Side-chain edits in a nanobody against an HI0074 family protein

The target is a bacterial nucleotidyltransferase substrate binding protein of the HI0074 family.

Target sequence: MALDLTSLTKAIDALDRSLAATADGLPAIPPNLRDTVRAGIIQHFVVAYDLCWKFLQRWLRENVSPTDADFPRTHKDLFRQAARAGLLDDPTPWFGFGDARNLTSHTYDGETTLDVCEAARRFLPQAKELLARLADRND

Starting nanobody (VHH): QLQLVESGGGLVQAGGSLRLSCTASGSTKIMGWFRQGPGKEREFVAVIFLRADLIYYVDSVKGRFTISRDNAKNTLYLQMNSLKSEDTAVYYCAAIPLSSTTVDFYWGKGTRVTVSS

Predicted complex (target, then binder):
Amino acid sequence: MALDLTSLTKAIDALDRSLAATADGLPAIPPNLRDTVRAGIIQHFVVAYDLCWKFLQRWLRENVSPTDADFPRTHKDLFRQAARAGLLDDPTPWFGFGDARNLTSHTYDGETTLDVCEAARRFLPQAKELLARLADRND
Amino acid sequence: QLQLVESGGGLVQAGGSLRLSCTASGSTKIMGWFRQGPGKEREFVAVIFLRADLIYYVDSVKGRFTISRDNAKNTLYLQMNSLKSEDTAVYYCAAIPLSSTTVDFYWGKGTRVTVSS
């Protein structure tokens, strides 16, 4: 089975670049741009997380769950199954990424924005590893 | 002490286009455009983070304005298409020098853009 991973690759790269703008920390960003930079990080995180989830869902449906009755119903169950299949080392960090993704669906304050940005920072290396494992299994 | 010189402002009819230029006297790590409309506070329009090659726009100009840069000339451009009356403002070039240890922008004197209906 071969997945076209171009959209996931591009999304992870966009997140990586947006986090790199804060490499010297938020105090190194002009105050009048901090909200814009944070919003950009959050938006790229949302896109990348959603694509990770969608590609995991597609891979598992095609390789592990032959019927809809057996298919995972929740994001947590999807990540547990992905870990059992060797696509993730540990599903537990991904539960936290999902929680952070859900926070982006609400009006949120500056404290919530910082929490989501921190989750995005921890998410990036995990998403890169997932992409590498998906790419390895396309051969 | 970074110097920023803007040009390209003027009077244009709604739906028209203008291109703003800003030349910096030295190397920068962040450059962008802000604007101040009548009776309003100065607002962010577009910015480029040069190290990360990352561009942001305010939502109201997305799809209509394009920021670009000529690194060899230390010159920033803002191509403004499909102009609306609400785009009427003084447009300020803003930049942070590459060598800067602070987050304070240097500002140009501004260039006036007037969009008539």

Every structure and outcome here is computed, and nothing rests on a binding measurement. Numbering runs sequentially along each chain, without an antibody scheme.

The starting design sits across two target helices and the loop between them. Binder I30, I96, V103 and F105 gather around the target's loop residue P30, while binder F34 meets N32 and binder F44 and V47 cover L33. Toward the helices, binder F49 lies against target A21, I29 and V37, A52 against A21, L54 against S18, and Y56 along T36, V37 and G40. Binder R51 forms a salt bridge with target D24.

Each mutant is made from the best design so far, the incumbent, and compared with it. All edits are in the binder.

1. V103Y/F105Y scores far below the starting design. Before the edits, V103 runs along target A28 through P31, and F105 touches P30 and L33. The mutant cannot be placed reliably on the target. A much larger side chain at 103 or an added hydroxyl at 105 may crowd the loop, but the two effects cannot be separated.

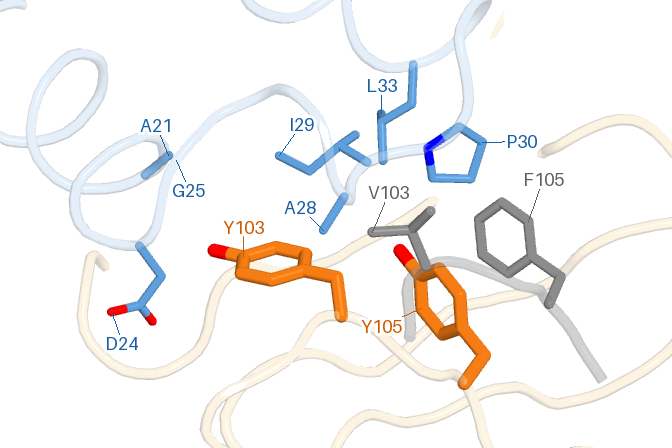
V103Y/F105Y near target A28, I29, P30 and L33, with old side chains gray, new ones orange and target residues blue. In every panel, a dashed line is a polar contact in that particular model; a bond that most other predictions lack is treated as absent in the text.

2. F49H/A52V is strongly disfavored by the calculation. F49 covers the nonpolar patch of target A21, I29 and V37, with A52 also against A21, and the mutant has no dependable binding geometry. Histidine is smaller and more polar than phenylalanine, and valine adds branching close to the helix. Either could be responsible.

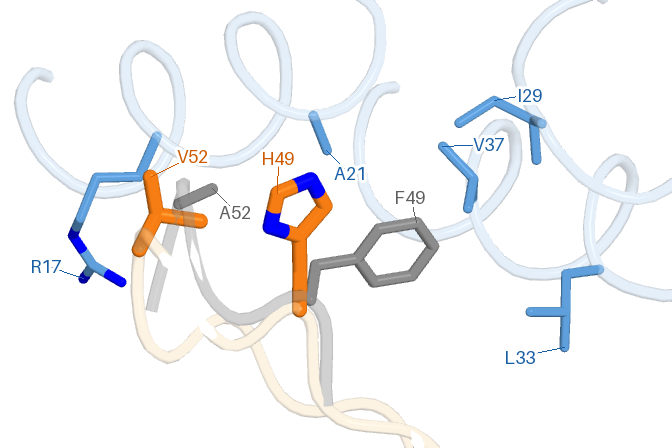
F49H/A52V overlaid on the incumbent's pose, with target R17, A21, I29, L33 and V37.

3. With F105I, computed binding goes down. The phenyl ring rests on target P30 and L33, whereas the isoleucine's contacts are uncertain. Aromatic faces often stack well against proline, and a side chain branched at its first carbon may be a poor substitute here.

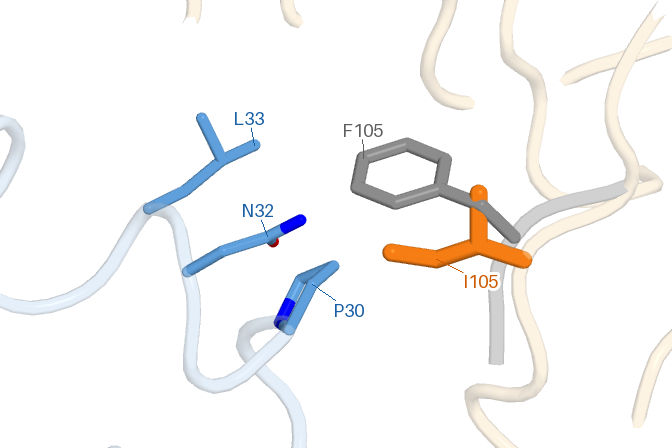
F105I overlaid on the incumbent's pose, beside target P30, N32 and L33.

4. L54V is predicted to improve binding, and this mutant becomes the incumbent. Leucine contacts target S18, while valine lies against the neighboring R17. Binder Y56 also loses its contact with target G40. Valine may fit well against the nonpolar stem of the arginine, though the contacts alone do not explain the gain.

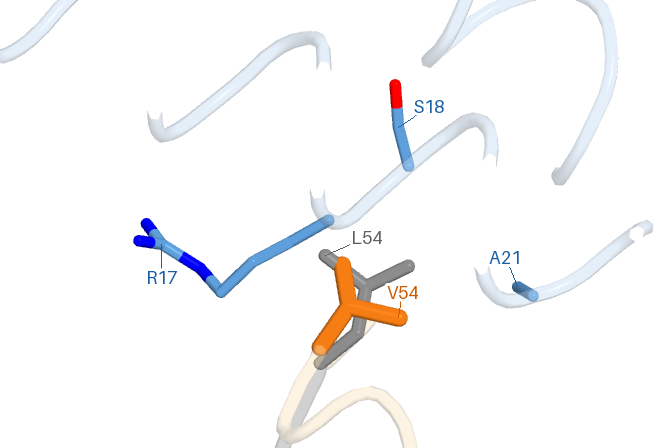
L54V beside target R17, S18 and A21.

5. Predicted binding is sharply reduced by F49T. In the incumbent, F49 reaches target A21, L33 and V37, linking both helices and the loop. With threonine, the calculation finds no convincing arrangement. A short, partly polar side chain probably cannot span this hydrophobic patch.

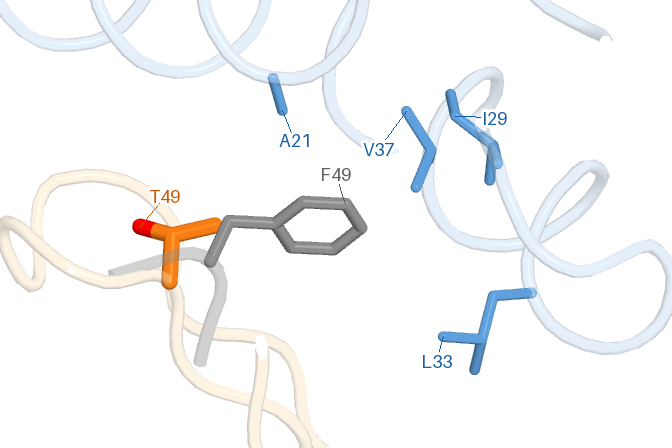
F49T overlaid on the incumbent's pose, with target A21, I29, L33 and V37.

6. A52L/V103N scores far below the incumbent. A52 sits against target A20 and A21, and V103 against A28, I29 and P30, but the placement of their replacements is unresolved. Leucine adds bulk where a methyl group already reaches the helix, and asparagine brings a polar amide to a nonpolar surface. Both are plausible costs.

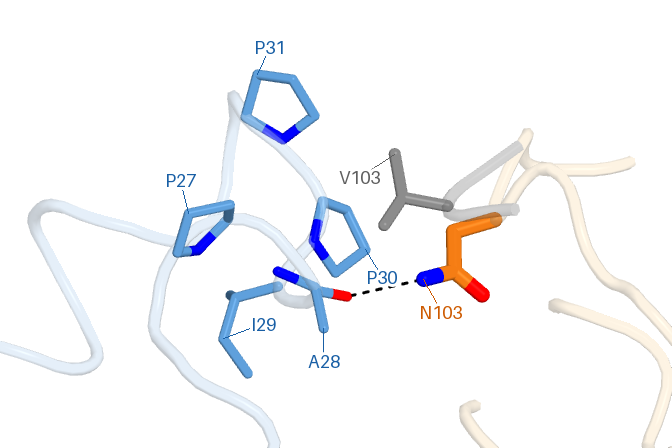
The V103N edit beside target P27 through P31.

7. F105L is predicted to impair binding. Leucine keeps the phenylalanine's contact with target P30, and elsewhere binder F34 picks up target L33 while binder Y56 regains target G40. The contacts therefore do not account for the decline. One possibility is that the flat ring fits the proline better in this pose.

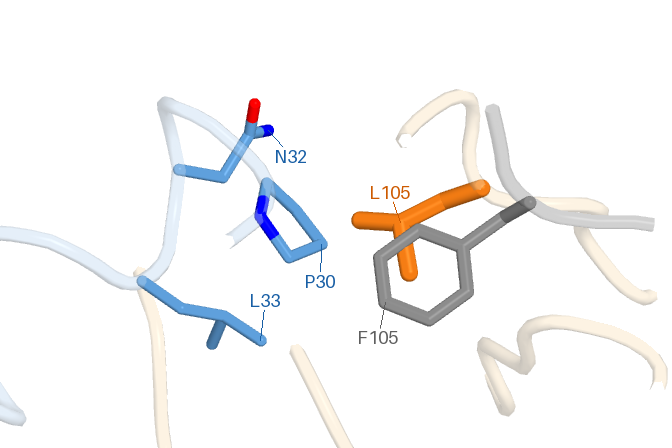
F105L with target P30, N32 and L33.

8. I96V is favored by the calculation and is carried forward with L54V. Isoleucine touches target P30, but valine, one carbon smaller, makes no lasting contact, and the nanobody shifts. Binder K29 gains a salt bridge to target D24, and binder F34 and F44 reach target P30 and N32, respectively. Meanwhile binder I30 leaves target P30, and binder V103 leaves target A28 and I29. The benefit presumably comes from this reseating of the whole binder.

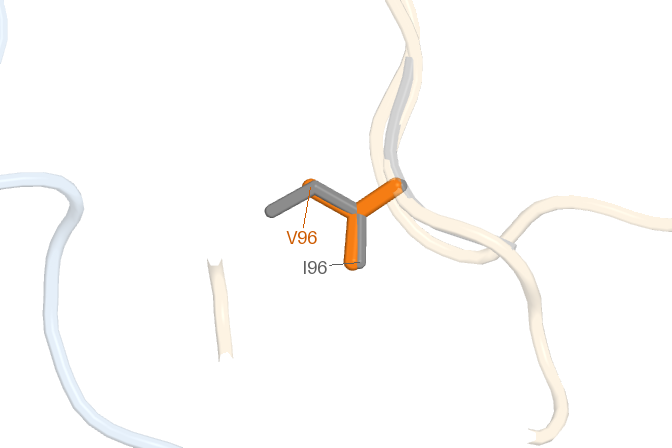
I96V with the previous binder overlaid on the new pose and no target residue near enough to draw.

9. Computed binding goes down steeply with F49G. In the shifted pose, F49 contacts target A21, L26 and V37. Glycine removes the side chain altogether, and no trustworthy complex emerges. The ring has stayed on A21 and V37 in every incumbent so far, which suggests that it acts as an anchor.

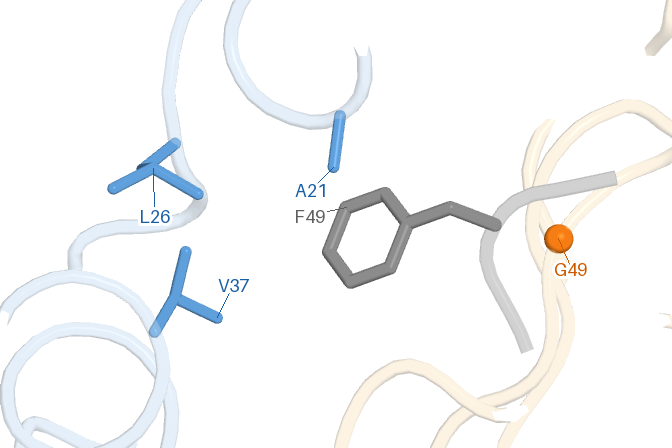
F49G overlaid on the incumbent's pose, with target A21, L26 and V37.

10. Y56H/F105Y is heavily disfavored. Y56 lies along target T36 and V37, and F105 now touches target P27 and L33. The mutant's pose is too uncertain to give new contacts. Histidine offers the helix less nonpolar surface, and the hydroxyl at 105 may lack a partner. As in mutant 1, F105Y comes with another edit, so its own effect is unknown.

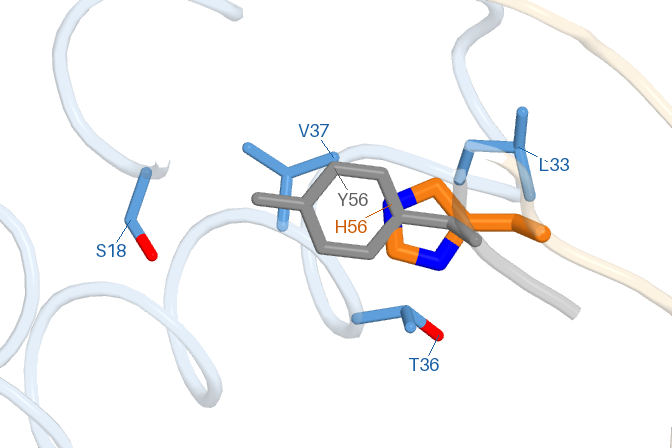
The Y56H edit with target S18, L33, T36 and V37.

11. K29G/F49W greatly reduces predicted binding. The edits remove the lysine that pairs with target D24 and enlarge the ring that fits against target A21, L26 and V37. No well-defined pose results. Tryptophan may be too large, but the lost charge or glycine's extra backbone flexibility could also explain the drop.

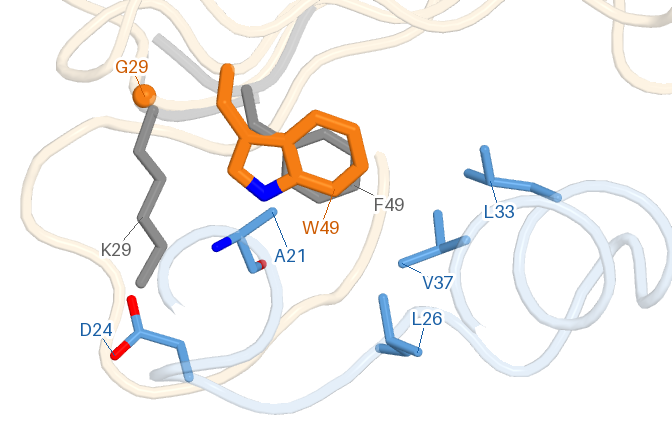
K29G/F49W overlaid on the incumbent's pose, with target A21, D24, L26, L33 and V37.

12. A52L on its own scores far below the incumbent. Alanine fits closely against target A20 and A21, while the leucine mutant cannot be positioned with confidence. Its bulky, forked end probably finds too little room against the helix. This edit may also have been enough to cause the drop in mutant 6.

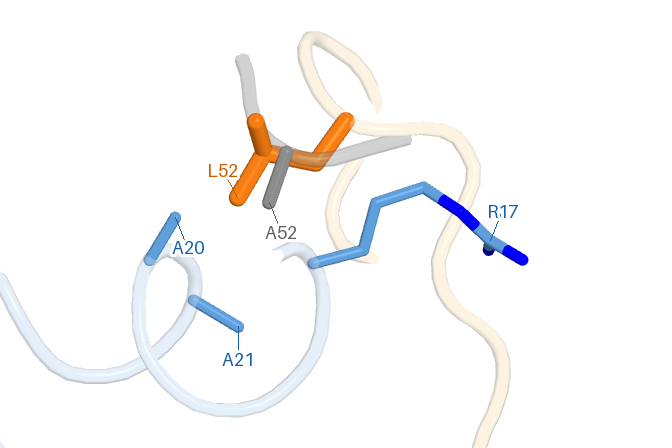
A52L facing target R17, A20 and A21.

13. V103G is disfavored by the calculation. Valine lies along target D24 through P27, whereas glycine only grazes P27 through P31. The nanobody moves: binder F34 trades target P30 for N32, binder F49 trades target L26 for I29, binder V96 reaches target P30, and binder F44 leaves target N32. These adjustments apparently do not make up for the missing valine side chain.

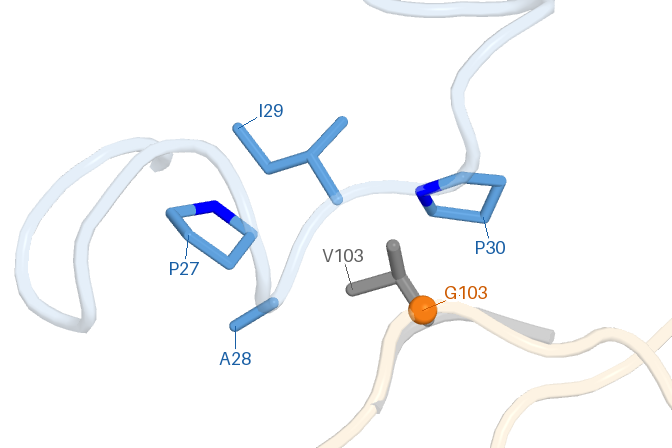
V103G with the previous binder overlaid on the new pose, beside target P27 through P30.

14. F49M/Y56L is predicted to impair binding severely. The two rings share target V37, with F49 also on A21 and L26, and Y56 on T36. Their replacements are hydrophobic, yet the model settles on no reliable complex. This suggests that ring shape or size matters at one or both positions.

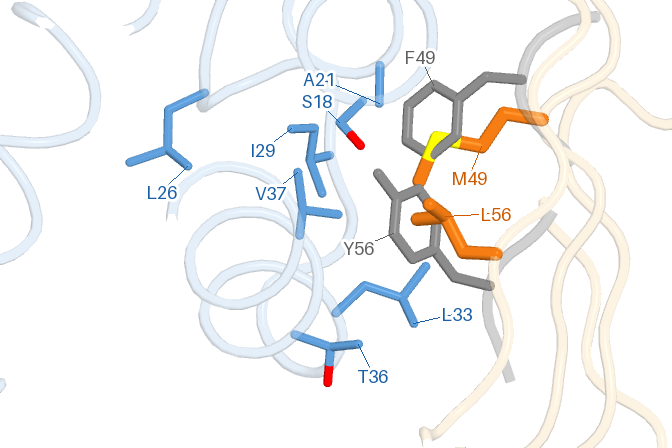
F49M/Y56L with target residues including A21, L26, T36 and V37.

15. With A52E/F105L, computed binding goes up, and both edits join the incumbent. E52 keeps alanine's contacts with target A20 and A21, while L105 meets target P30 and N32 in place of P27 and L33. As the pose shifts, binder F34 moves from target P30 to N32 and L33, and binder F49 gains target I29. Binder F44 leaves target N32, and binder K29 loses its salt bridge to target D24. Glutamate's slender, flexible stem may fit where leucine does not, and although target R17 is nearby, no salt bridge to it appears. F105L alone was disfavored in mutant 7, but that was before I96V, so neither edit can take sole credit.

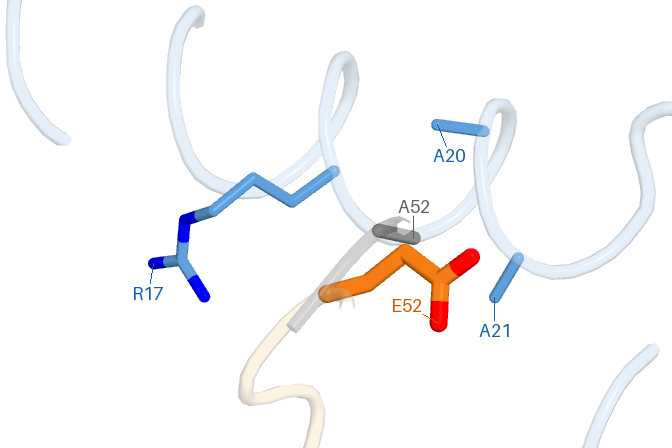
The A52E edit facing target R17, A20 and A21.

16. V54D/V103I scores far below the new incumbent. V54 rests against target R17 and V103 against target A28 and I29, and the mutant's contacts cannot be assigned reliably. Aspartate near arginine may look attractive, but a salt bridge needs suitable geometry, and stripping water from a charge is costly. The extra carbon at 103 could also disturb the fit.

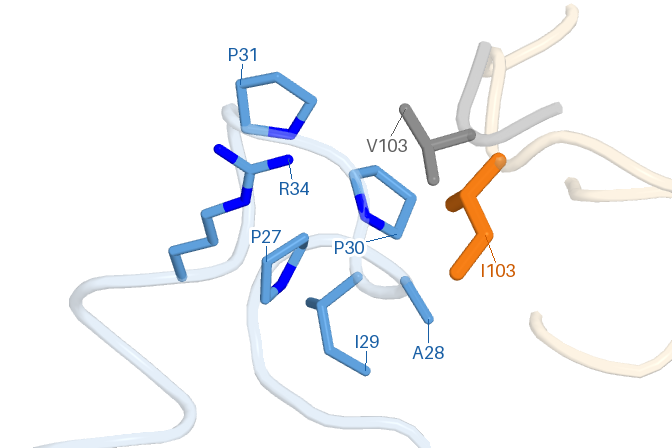
The V103I edit overlaid on the incumbent's pose, with target P27 through P31 and R34.

17. V54Y leaves predicted binding essentially unchanged, so the incumbent keeps valine. Tyrosine retains the contact with target R17, extends to S18, A21 and H44, and forms a hydrogen bond to H44. Binder V103 gains target P30, but binder V47 and Y56 lose target L33 and V37, respectively. The wider reach at 54 may be offset by poorer packing elsewhere.

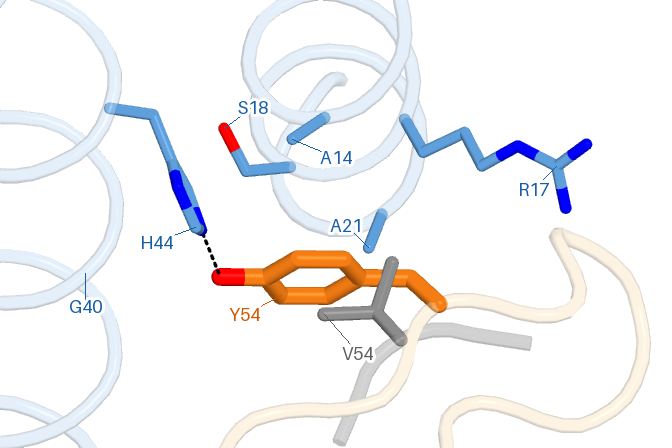
V54Y with target A14, R17, S18, A21, G40 and H44.

The best design overall is mutant 15, which carries A52E/L54V/I96V/F105L. Its predicted binding is far better than that of the start, and its interface is modelled with moderate confidence.

Final sequence: QLQLVESGGGLVQAGGSLRLSCTASGSTKIMGWFRQGPGKEREFVAVIFLREDVIYYVDSVKGRFTISRDNAKNTLYLQMNSLKSEDTAVYYCAAVPLSSTTVDLYWGKGTRVTVSS

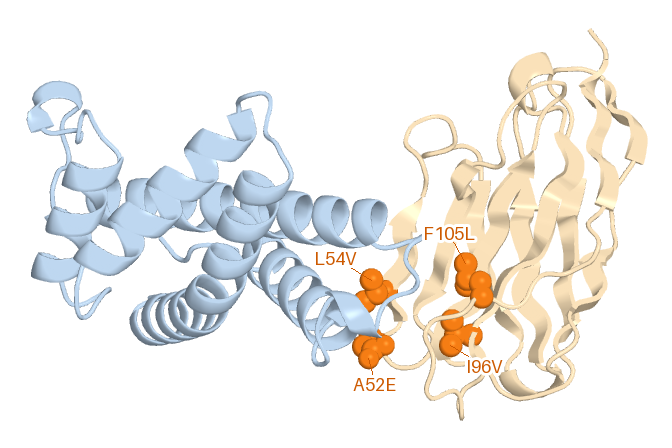
The whole final complex, with the target pale blue, the binder pale orange and the A52E/L54V/I96V/F105L side chains as orange spheres.

For this target, the predictions favor a mostly nonpolar binder surface fitted across the two helices and their connecting loop. The clearest preference is for phenylalanine at binder position 49, against target A21, I29 and V37. Every mutant that replaces it scores far lower, although only threonine and glycine are tested alone. Beside it, binder Y56 covers target T36, V37 and G40 and seems worth keeping, on evidence from paired edits only. Binder F34, F44 and V47 surround target L33, binder I30 touches target P30, and binder D53 makes a backbone hydrogen bond with target R17, but none of these is varied.

Along the helix bearing target R17, A20 and A21, the calculation accepts alanine at binder position 52, or glutamate together with L105. At 54 it prefers valine to leucine, with tyrosine about equal to valine. Near the target loop, it favors valine over isoleucine at binder position 96 and retains valine at 103. Position 105 suits a hydrophobic side chain near target P30, with leucine favored only in the design that also has E52 and V96.

The predictions argue against shrinking F49, putting leucine at 52, removing the side chain at 103 or putting isoleucine at 105. They also favor judging an edit by how the whole nanobody sits, since added contacts can leave computed binding unchanged and a lost one can accompany an improvement.